# Designing a minibinder against a histidine phosphatase family protein

The target is a histidine phosphatase family protein from Gemmatimonadota, possibly one domain of it.

Target sequence: MTSLLPALLLALAPQAPADTVQPPTVVVVRHAEKADASRDPSLSEAGRARALALDSALADARVTAVIVTPYRRNAETAAPVAARHGLTPIVVPVSGGVDTHAAAVTAEAMRHGGTVLVVGHSNTVGAIVAALGGSGDVGDLCESAYQWMFLVRPAPPGGAAMTVRGRYGAADPPEAAGCGGMSPR

Starting binder: VEFEFEINDVKKLATPDRKETKRRMKKFFVERARSKGEEVTEEDYERLDRMLNLALKVFFPPKQ

Modelled complex:
Amino acid sequence: MTSLLPALLLALAPQAPADTVQPPTVVVVRHAEKADASRDPSLSEAGRARALALDSALADARVTAVIVTPYRRNAETAAPVAARHGLTPIVVPVSGGVDTHAAAVTAEAMRHGGTVLVVGHSNTVGAIVAALGGSGDVGDLCESAYQWMFLVRPAPPGGAAMTVRGRYGAADPPEAAGCGGMSPR
Amino acid sequence: VEFEFEINDVKKLATPDRKETKRRMKKFFVERARSKGEEVTEEDYERLDRMLNLALKVFFPPKQ
């Protein structure tokens, strides 16, 4: 019995745009450099420059959603991209632990097409990549590591997920040299 | 071999022709890996091809 449900829905409602029914490519980064060690710091000058570099990197991308956590540094990292693409960032709390957060981010990202930007934290980026079906080997980022982005294509039906790691913006400081690879064991 | 891309390098290689851009990027990453003394296997070439398709989709999407 062929399903009539999709055909009936098409007859009764406008078809969703192609981007809303196709899985996204997800770009996952850590928030940019913070100004200080307070509880909810803004970005430093270096962090603001990195937010602009992120925007430059994604300038020609078809960004359809931006997902952040409730912290200033995450919102500020995403702000230039969000402004360029006319988007209001979607806030996903980190409460309930890293795995619960990663699942919630993944569920939200999968509601969108095109490219979805996710701004996370040193201890959430790897879990988010894994929850999307990408590499399980990213792990936690070192405290001084800000330069990495992870492009994740979730697994298509009958296919495999893919993760690409790249570098954007200014190089991490010399004390991050051992963290520059960010390769899992 | 793990291939890493740097956005500035990728942007320097971009052309209006997506096939030519991909060809330039593939050459660039293979030559970079070999300059570090790494051997690029057939499996590495196939994986690089898939990586570049993803990177191009994100950074240089086809016009709608």

All structures and binding outcomes here come from computation, not experiment.

## Glutamine in place of Glu2, leucine in place of Glu38

What happens when two binder loop residues lose their charge?

Result: A large predicted loss against the starting design. Glu2's salt bridge to target Arg165 gives way to Gln2 hydrogen bonds with the target backbone from Gly133 to Ser135, and the binder sits differently. Position 38 makes no steady contact either way.

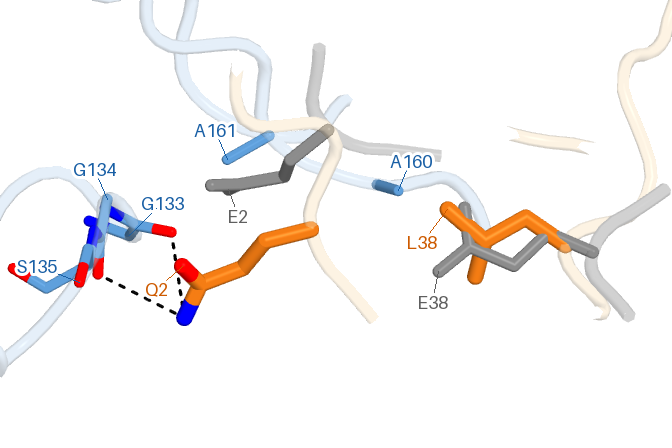
Gln2 and Leu38 with target Gly133 to Ser135, the old binder overlaid on the new pose (old side chains gray, new orange, target blue). In every panel, a dashed line is a polar contact in that particular model; only those that persist from model to model count as bonds in the text.

## Tyrosine in place of Leu54, tryptophan in place of Phe59

How does helix 3 fare with larger side chains?

Result: It is far inferior by the score. Leu54 and Phe59 both lie against target Leu151 and its neighbors, whereas the mutant cannot be placed reliably. The larger rings may not fit.

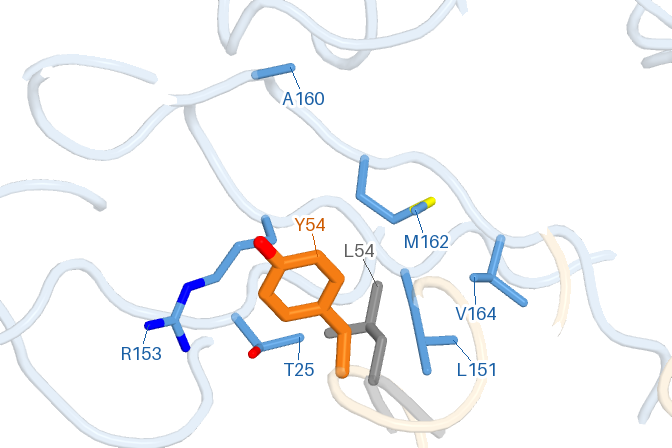
Tyrosine in place of Leu54, with target Leu151, Arg153 and Met162.

## Glutamine in place of Phe5, alanine in place of Leu54

What comes of a more polar first loop and a trimmed helix 3?

Result: The mutant greatly underperforms in silico, and its placement is uncertain. Removing Phe5's ring from target Val164 to Gly166, and Leu54's branch from target Leu151 and Met162, probably sacrifices nonpolar burial.

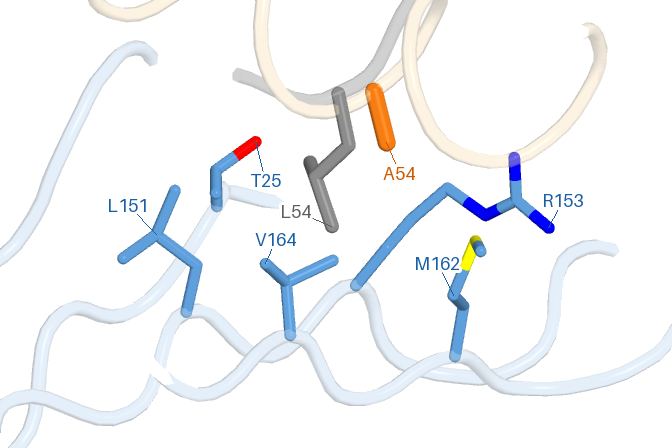
Alanine in place of Leu54, overlaid on the earlier pose, with target Leu151 and Met162.

## Glutamine in place of Glu6, isoleucine in place of Lys11, tyrosine in place of Phe59

How do substitutions across the first loop and helices 1 and 3 combine?

Result: They bring a large predicted loss, with no dependable pose. Glutamine cannot keep Glu6's salt bridge to target Arg167, and tyrosine adds a hydroxyl where Phe59 meets nonpolar target residues. Either could matter, as could replacing Lys11 beside target Ala57.

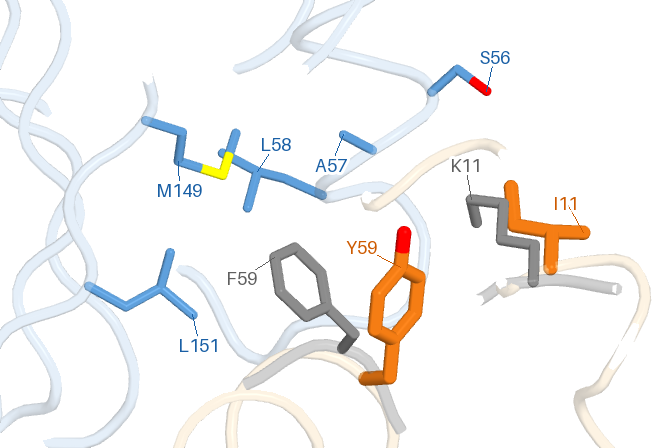
The Tyr59 and Ile11 substitutions, with target Ala57, Leu58 and Met149.

## Isoleucine in place of Arg50, serine in place of Leu54

What if helix 3 rearranges its polar and nonpolar groups?

Result: By the score, this is far inferior. Ile50 still meets target Met162, but Ser54 only grazes target Arg153. Serine seems too small and polar to cover leucine's patch.

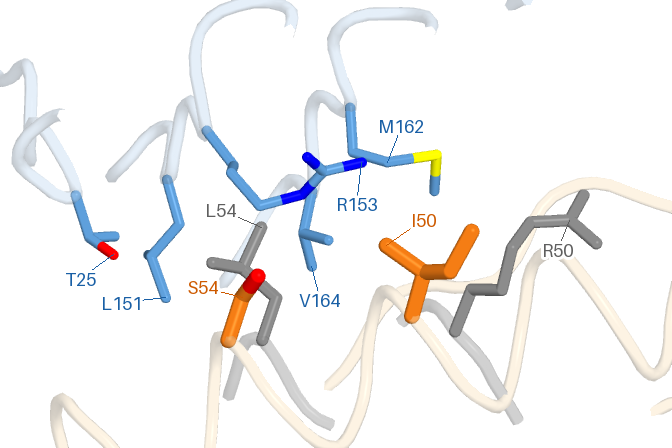
The Ser54 and Ile50 substitutions, with target Arg153 and Met162.

## Tryptophan in place of Phe3, valine in place of Ala55, leucine in place of Pro61

What does extra bulk do in helix 3 and both terminal loops?

Result: A predicted gain makes this mutant the incumbent, carrying all three substitutions forward. Position 61 shifts from target Asp60 and Ala61 to target Arg62, while Trp3 makes no steady contact and Val55 only a marginal one. Binder Lys63 gains a salt bridge to target Asp60, and Phe5 a backbone hydrogen bond to target Arg165. These may outweigh the salt bridges lost by Glu2 and Glu6, but no single substitution can be credited.

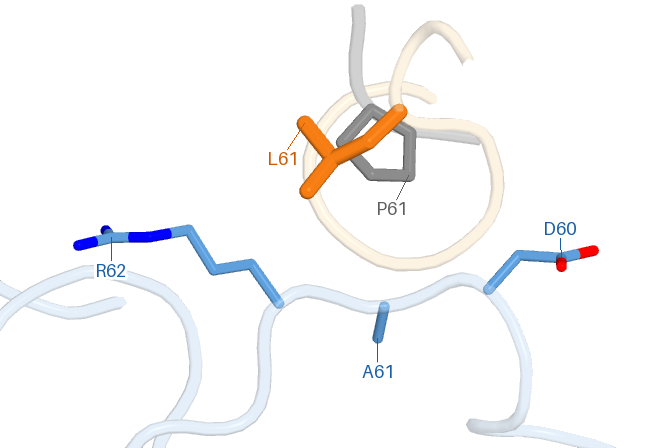
Leucine in place of Pro61, with target Asp60, Ala61 and Arg62.

## Asparagine in place of Ile7, glutamate in place of Arg50, alanine in place of Val55

How do helices 1 and 3 respond to less hydrocarbon and a reversed charge?

Result: The predicted loss is large. Asn7 keeps the backbone bond to target Arg167 but leaves target Tyr168, whose ring may prefer a nonpolar partner. Positions 50 and 55 keep their contacts.

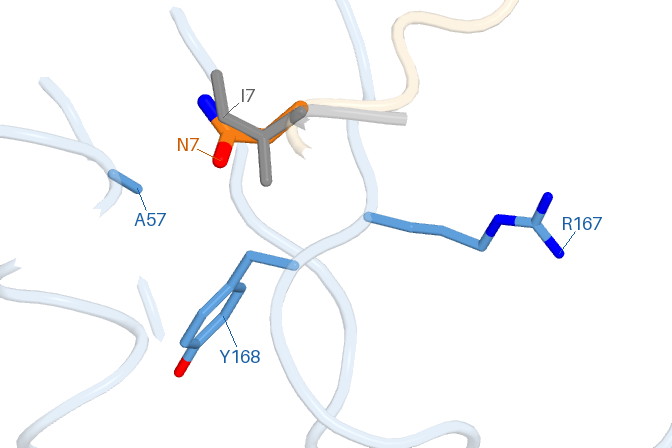
Asparagine in place of Ile7, with target Ala57, Arg167 and Tyr168.

## Phenylalanine in place of Leu54, tyrosine in place of Val58

What about two rings, one turn apart on helix 3?

Result: The pair underperforms badly in silico. Phe54 reaches more of the target's strands, but Tyr58 trades target Leu151 for Arg153, and Phe5 loses its backbone bond to target Arg165. Bulk here may disturb the first loop's fit.

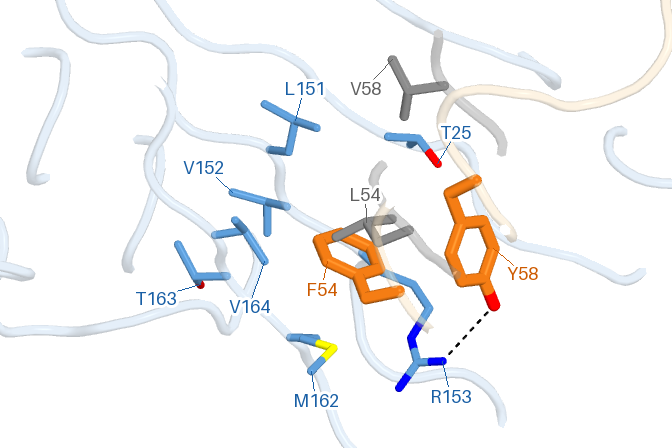
The Phe54 and Tyr58 substitutions, with target Thr25, Leu151 and Arg153.

## Glutamine in place of Arg50, isoleucine in place of Val55, asparagine in place of Val58

How does helix 3 take two amides and a longer branch?

Result: The mutant is inferior by the score. Asn58 hydrogen-bonds to target Thr25 and Thr115 but gives up valine's contact with target Leu151. Ile55 makes no steady contact, and Lys63's salt bridge disappears. The new hydrogen bonds may not repay the cost of shedding water.

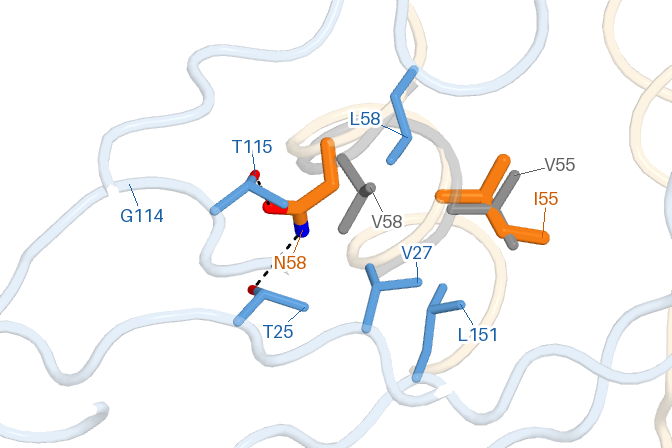
The Asn58 and Ile55 substitutions, with target Thr25, Thr115 and Leu151.

## Tryptophan in place of Glu4, methionine in place of Val55, isoleucine in place of Phe59

What if the first loop gains a ring and helix 3 loses one?

Result: A large predicted loss follows. Met55 reaches target Val164, but Trp4 lacks Glu4's salt bridge to target Arg165, and Ile59 holds none of phenylalanine's contacts, perhaps for lack of reach.

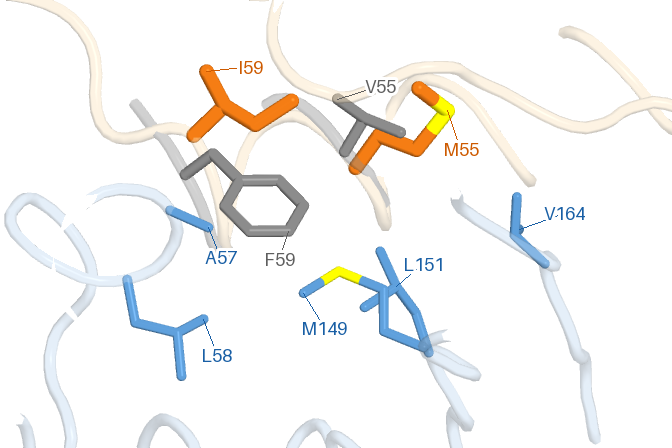
The Ile59 and Met55 substitutions, with target Met149, Leu151 and Val164.

## Lysine in place of Arg32, glycine in place of Phe60

What comes of changing two residues without steady target contact, in helix 2 and the tail?

Result: This mutant outperforms the incumbent in silico, and both substitutions are kept. Gly60 brushes target Asp60 and Ala61, Lys32 sits near the like-charged target Arg167, and Leu54 moves from target Thr25 to Val164. These contacts do not explain the gain.

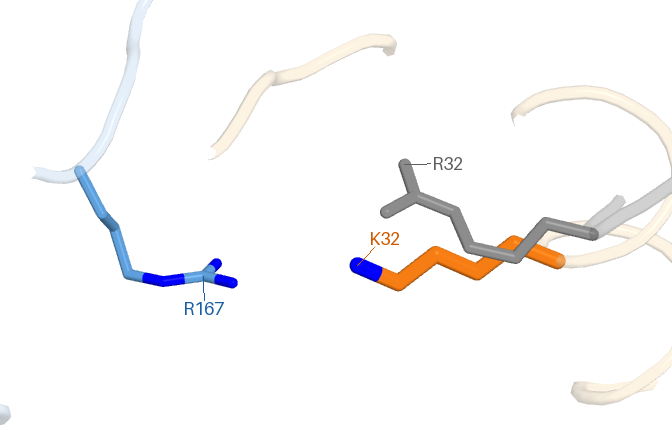
Lysine in place of Arg32, with target Arg167.

## Tryptophan in place of Glu6, tyrosine in place of Gly60, aspartate in place of Lys63

How do two rings and an acid fare in the terminal loops?

Result: They yield a predicted loss. Trp6 still rests on target Arg167, and Tyr60 remains peripheral. Asp63 loses lysine's salt bridge to target Asp60, plausibly because two acids repel.

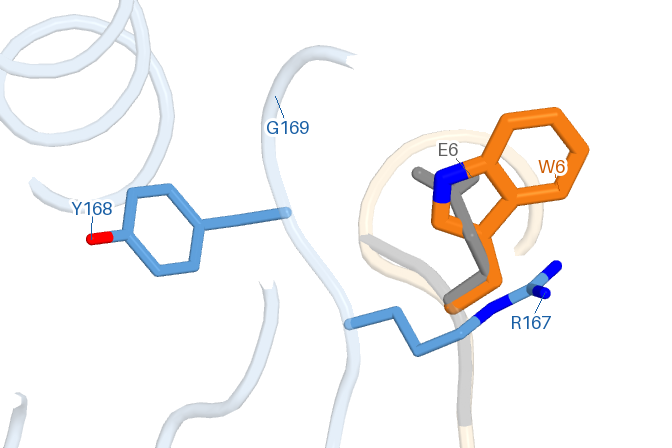
Tryptophan in place of Glu6, with target Arg167 and Tyr168.

## Glutamine in place of Glu4, proline in place of Glu6, tryptophan in place of Phe59

What about a less acidic first loop and a wider ring on helix 3?

Result: The combination is far inferior by the score. Gln4 forfeits salt bridges to target Arg165 and Arg167. Trp59 keeps target Met149 but leaves Ala57, Leu58 and Leu151, suggesting that this patch suits phenylalanine's shape.

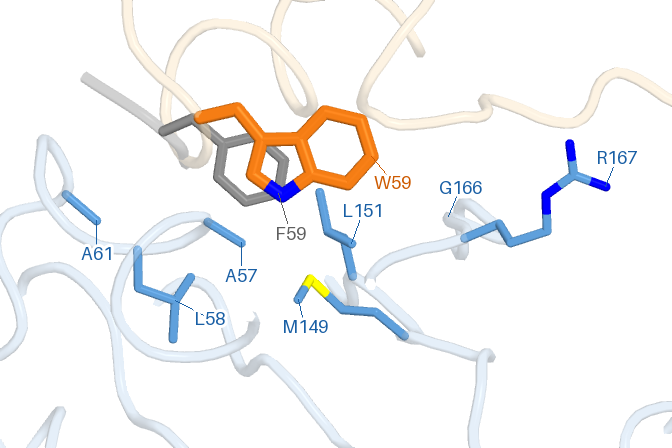
Tryptophan in place of Phe59, with target Leu58, Met149 and Gly166.

## Methionine in place of Ile7, alanine in place of Arg50, tryptophan in place of Val58

What does redistributing bulk on helices 1 and 3 do?

Result: In silico, the mutant underperforms by a wide margin. Met7 and Ala50 keep the old contacts. Trp58 spreads onto target Leu58, Ala61 and Thr115, possibly crowding the site, since Phe59's contact and Lys11's hydrogen bond with target Ala57 both vanish.

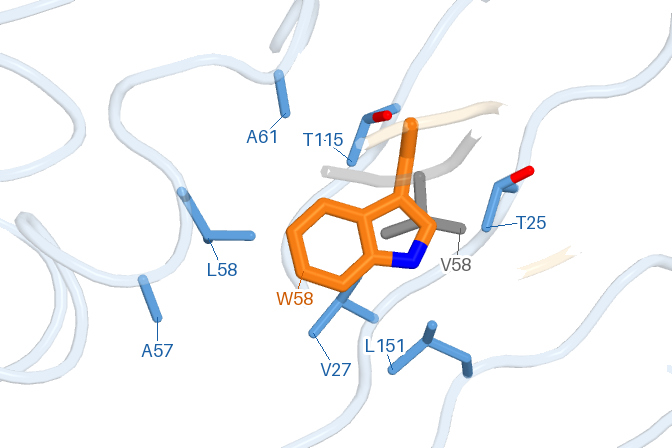
Tryptophan in place of Val58, with target Thr25, Leu58 and Thr115.

## Tyrosine in place of Glu4, glutamate in place of Phe5, isoleucine in place of Phe59

What if acid and ring trade places in the first loop while helix 3 drops a ring?

Result: A steep predicted loss. Tyr4 makes no salt bridges, Glu5 retains only a backbone bond to target Arg167, and Ile59 only one to target Ala61. Removing both phenylalanines from target Met149 and Leu151 probably empties the interface's core.

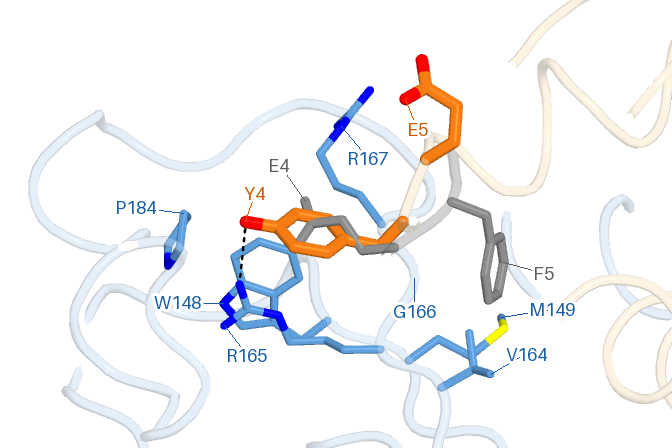
The Glu5 and Tyr4 substitutions, with target Met149, Arg165 and Arg167.

## Threonine in place of Glu6, isoleucine in place of Lys57, leucine in place of Lys63

How does the binder fare with fewer charges in its terminal loops and helix 3?

Result: It is much inferior by the score. Thr6 stays against target Arg167, and Ile57 still skims target Thr25. Leu63 loses the salt bridge to target Asp60, though that may not explain so large a drop.

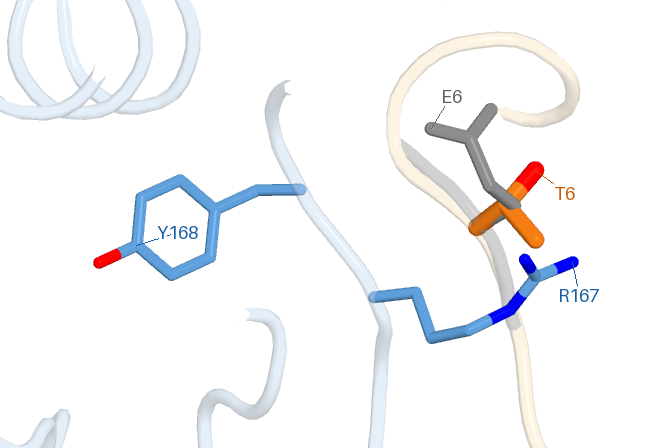
Threonine in place of Glu6, with target Arg167 and Tyr168.

## Glutamate in place of Phe5, leucine in place of Ile7, isoleucine in place of Gly60

What follows from another first-loop acid, with new branched residues in helix 1 and the tail?

Result: The predicted loss is large, and no trustworthy arrangement emerges. Charge probably suits Phe5's site on target Met149, Leu151 and Val164 poorly, although the other substitutions may contribute.

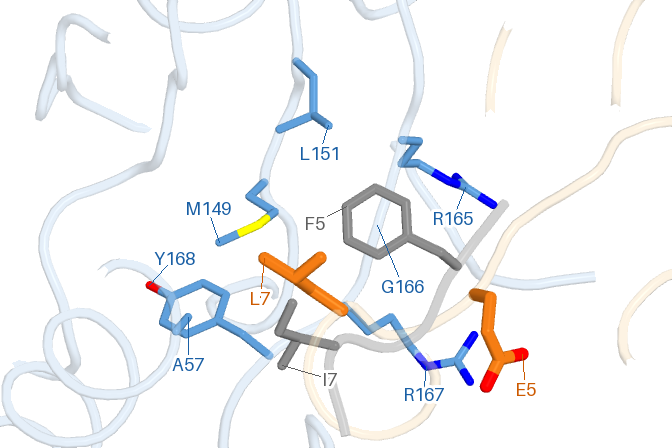
The Glu5 and Leu7 substitutions, overlaid on the earlier pose, with target Met149 and Tyr168.

## Glutamine in place of Lys11, isoleucine in place of Val55, glutamate in place of Lys63

What if helix 1 and the tail each give up a lysine while helix 3 gains bulk?

Result: The mutant underperforms in silico. Gln11 keeps a hydrogen bond to target Ser56 but loses Ala57, and Ile55 stays marginal. Glu63 loses contact with target Asp60, again suggesting that positive charge helps there.

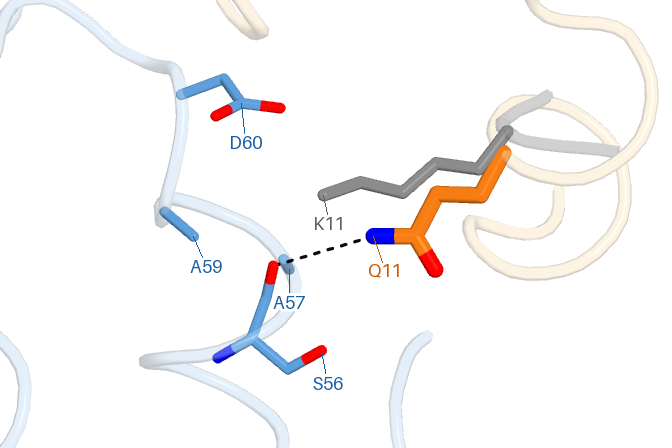
Glutamine in place of Lys11, with target Ser56 and Ala57.

## The final design and what the predictions favor

The best design carries Trp3, Lys32, Val55, Gly60 and Leu61, and is far superior to the start by the score.

Final binder: VEWEFEINDVKKLATPDRKETKRRMKKFFVEKARSKGEEVTEEDYERLDRMLNLVLKVFGLPKQ

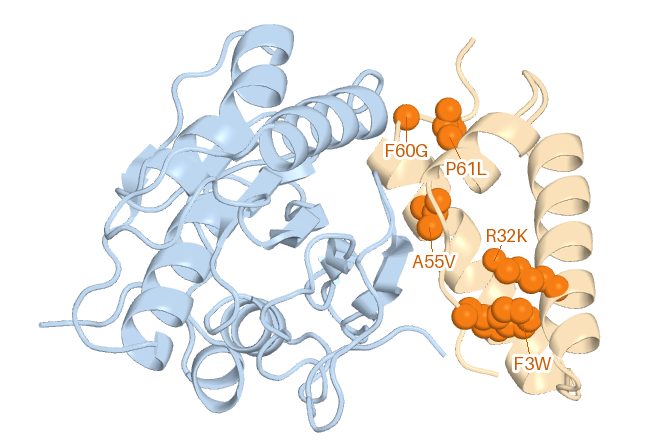
The final complex, target pale blue and binder pale orange, with side chains that differ from the start as orange spheres.

Both predicted gains come from substitutions around an unchanged core. Since every mutant combines substitutions, preferences at single positions are inferences.

The predictions favor phenylalanine at binder positions 5 and 59, covering target Met149 and Leu151. Moderate-sized nonpolar residues surround them: Ile7 on target Ala57 and Tyr168, Leu54 on target Met162 and Val164, and Val58 on target Thr25 and Leu151.

Among polar contacts, they favor backbone hydrogen bonds from binder positions 5 and 7 to the target strand bearing Arg165 and Arg167, with an acid at position 4 facing those arginines. They also favor Lys11 against the backbone of target Ser56 and Ala57, and Lys63 paired with target Asp60.

They argue against polar or shortened side chains in the core, bulkier rings at binder positions 54, 58 and 59, and removing the charge at 4 or 63.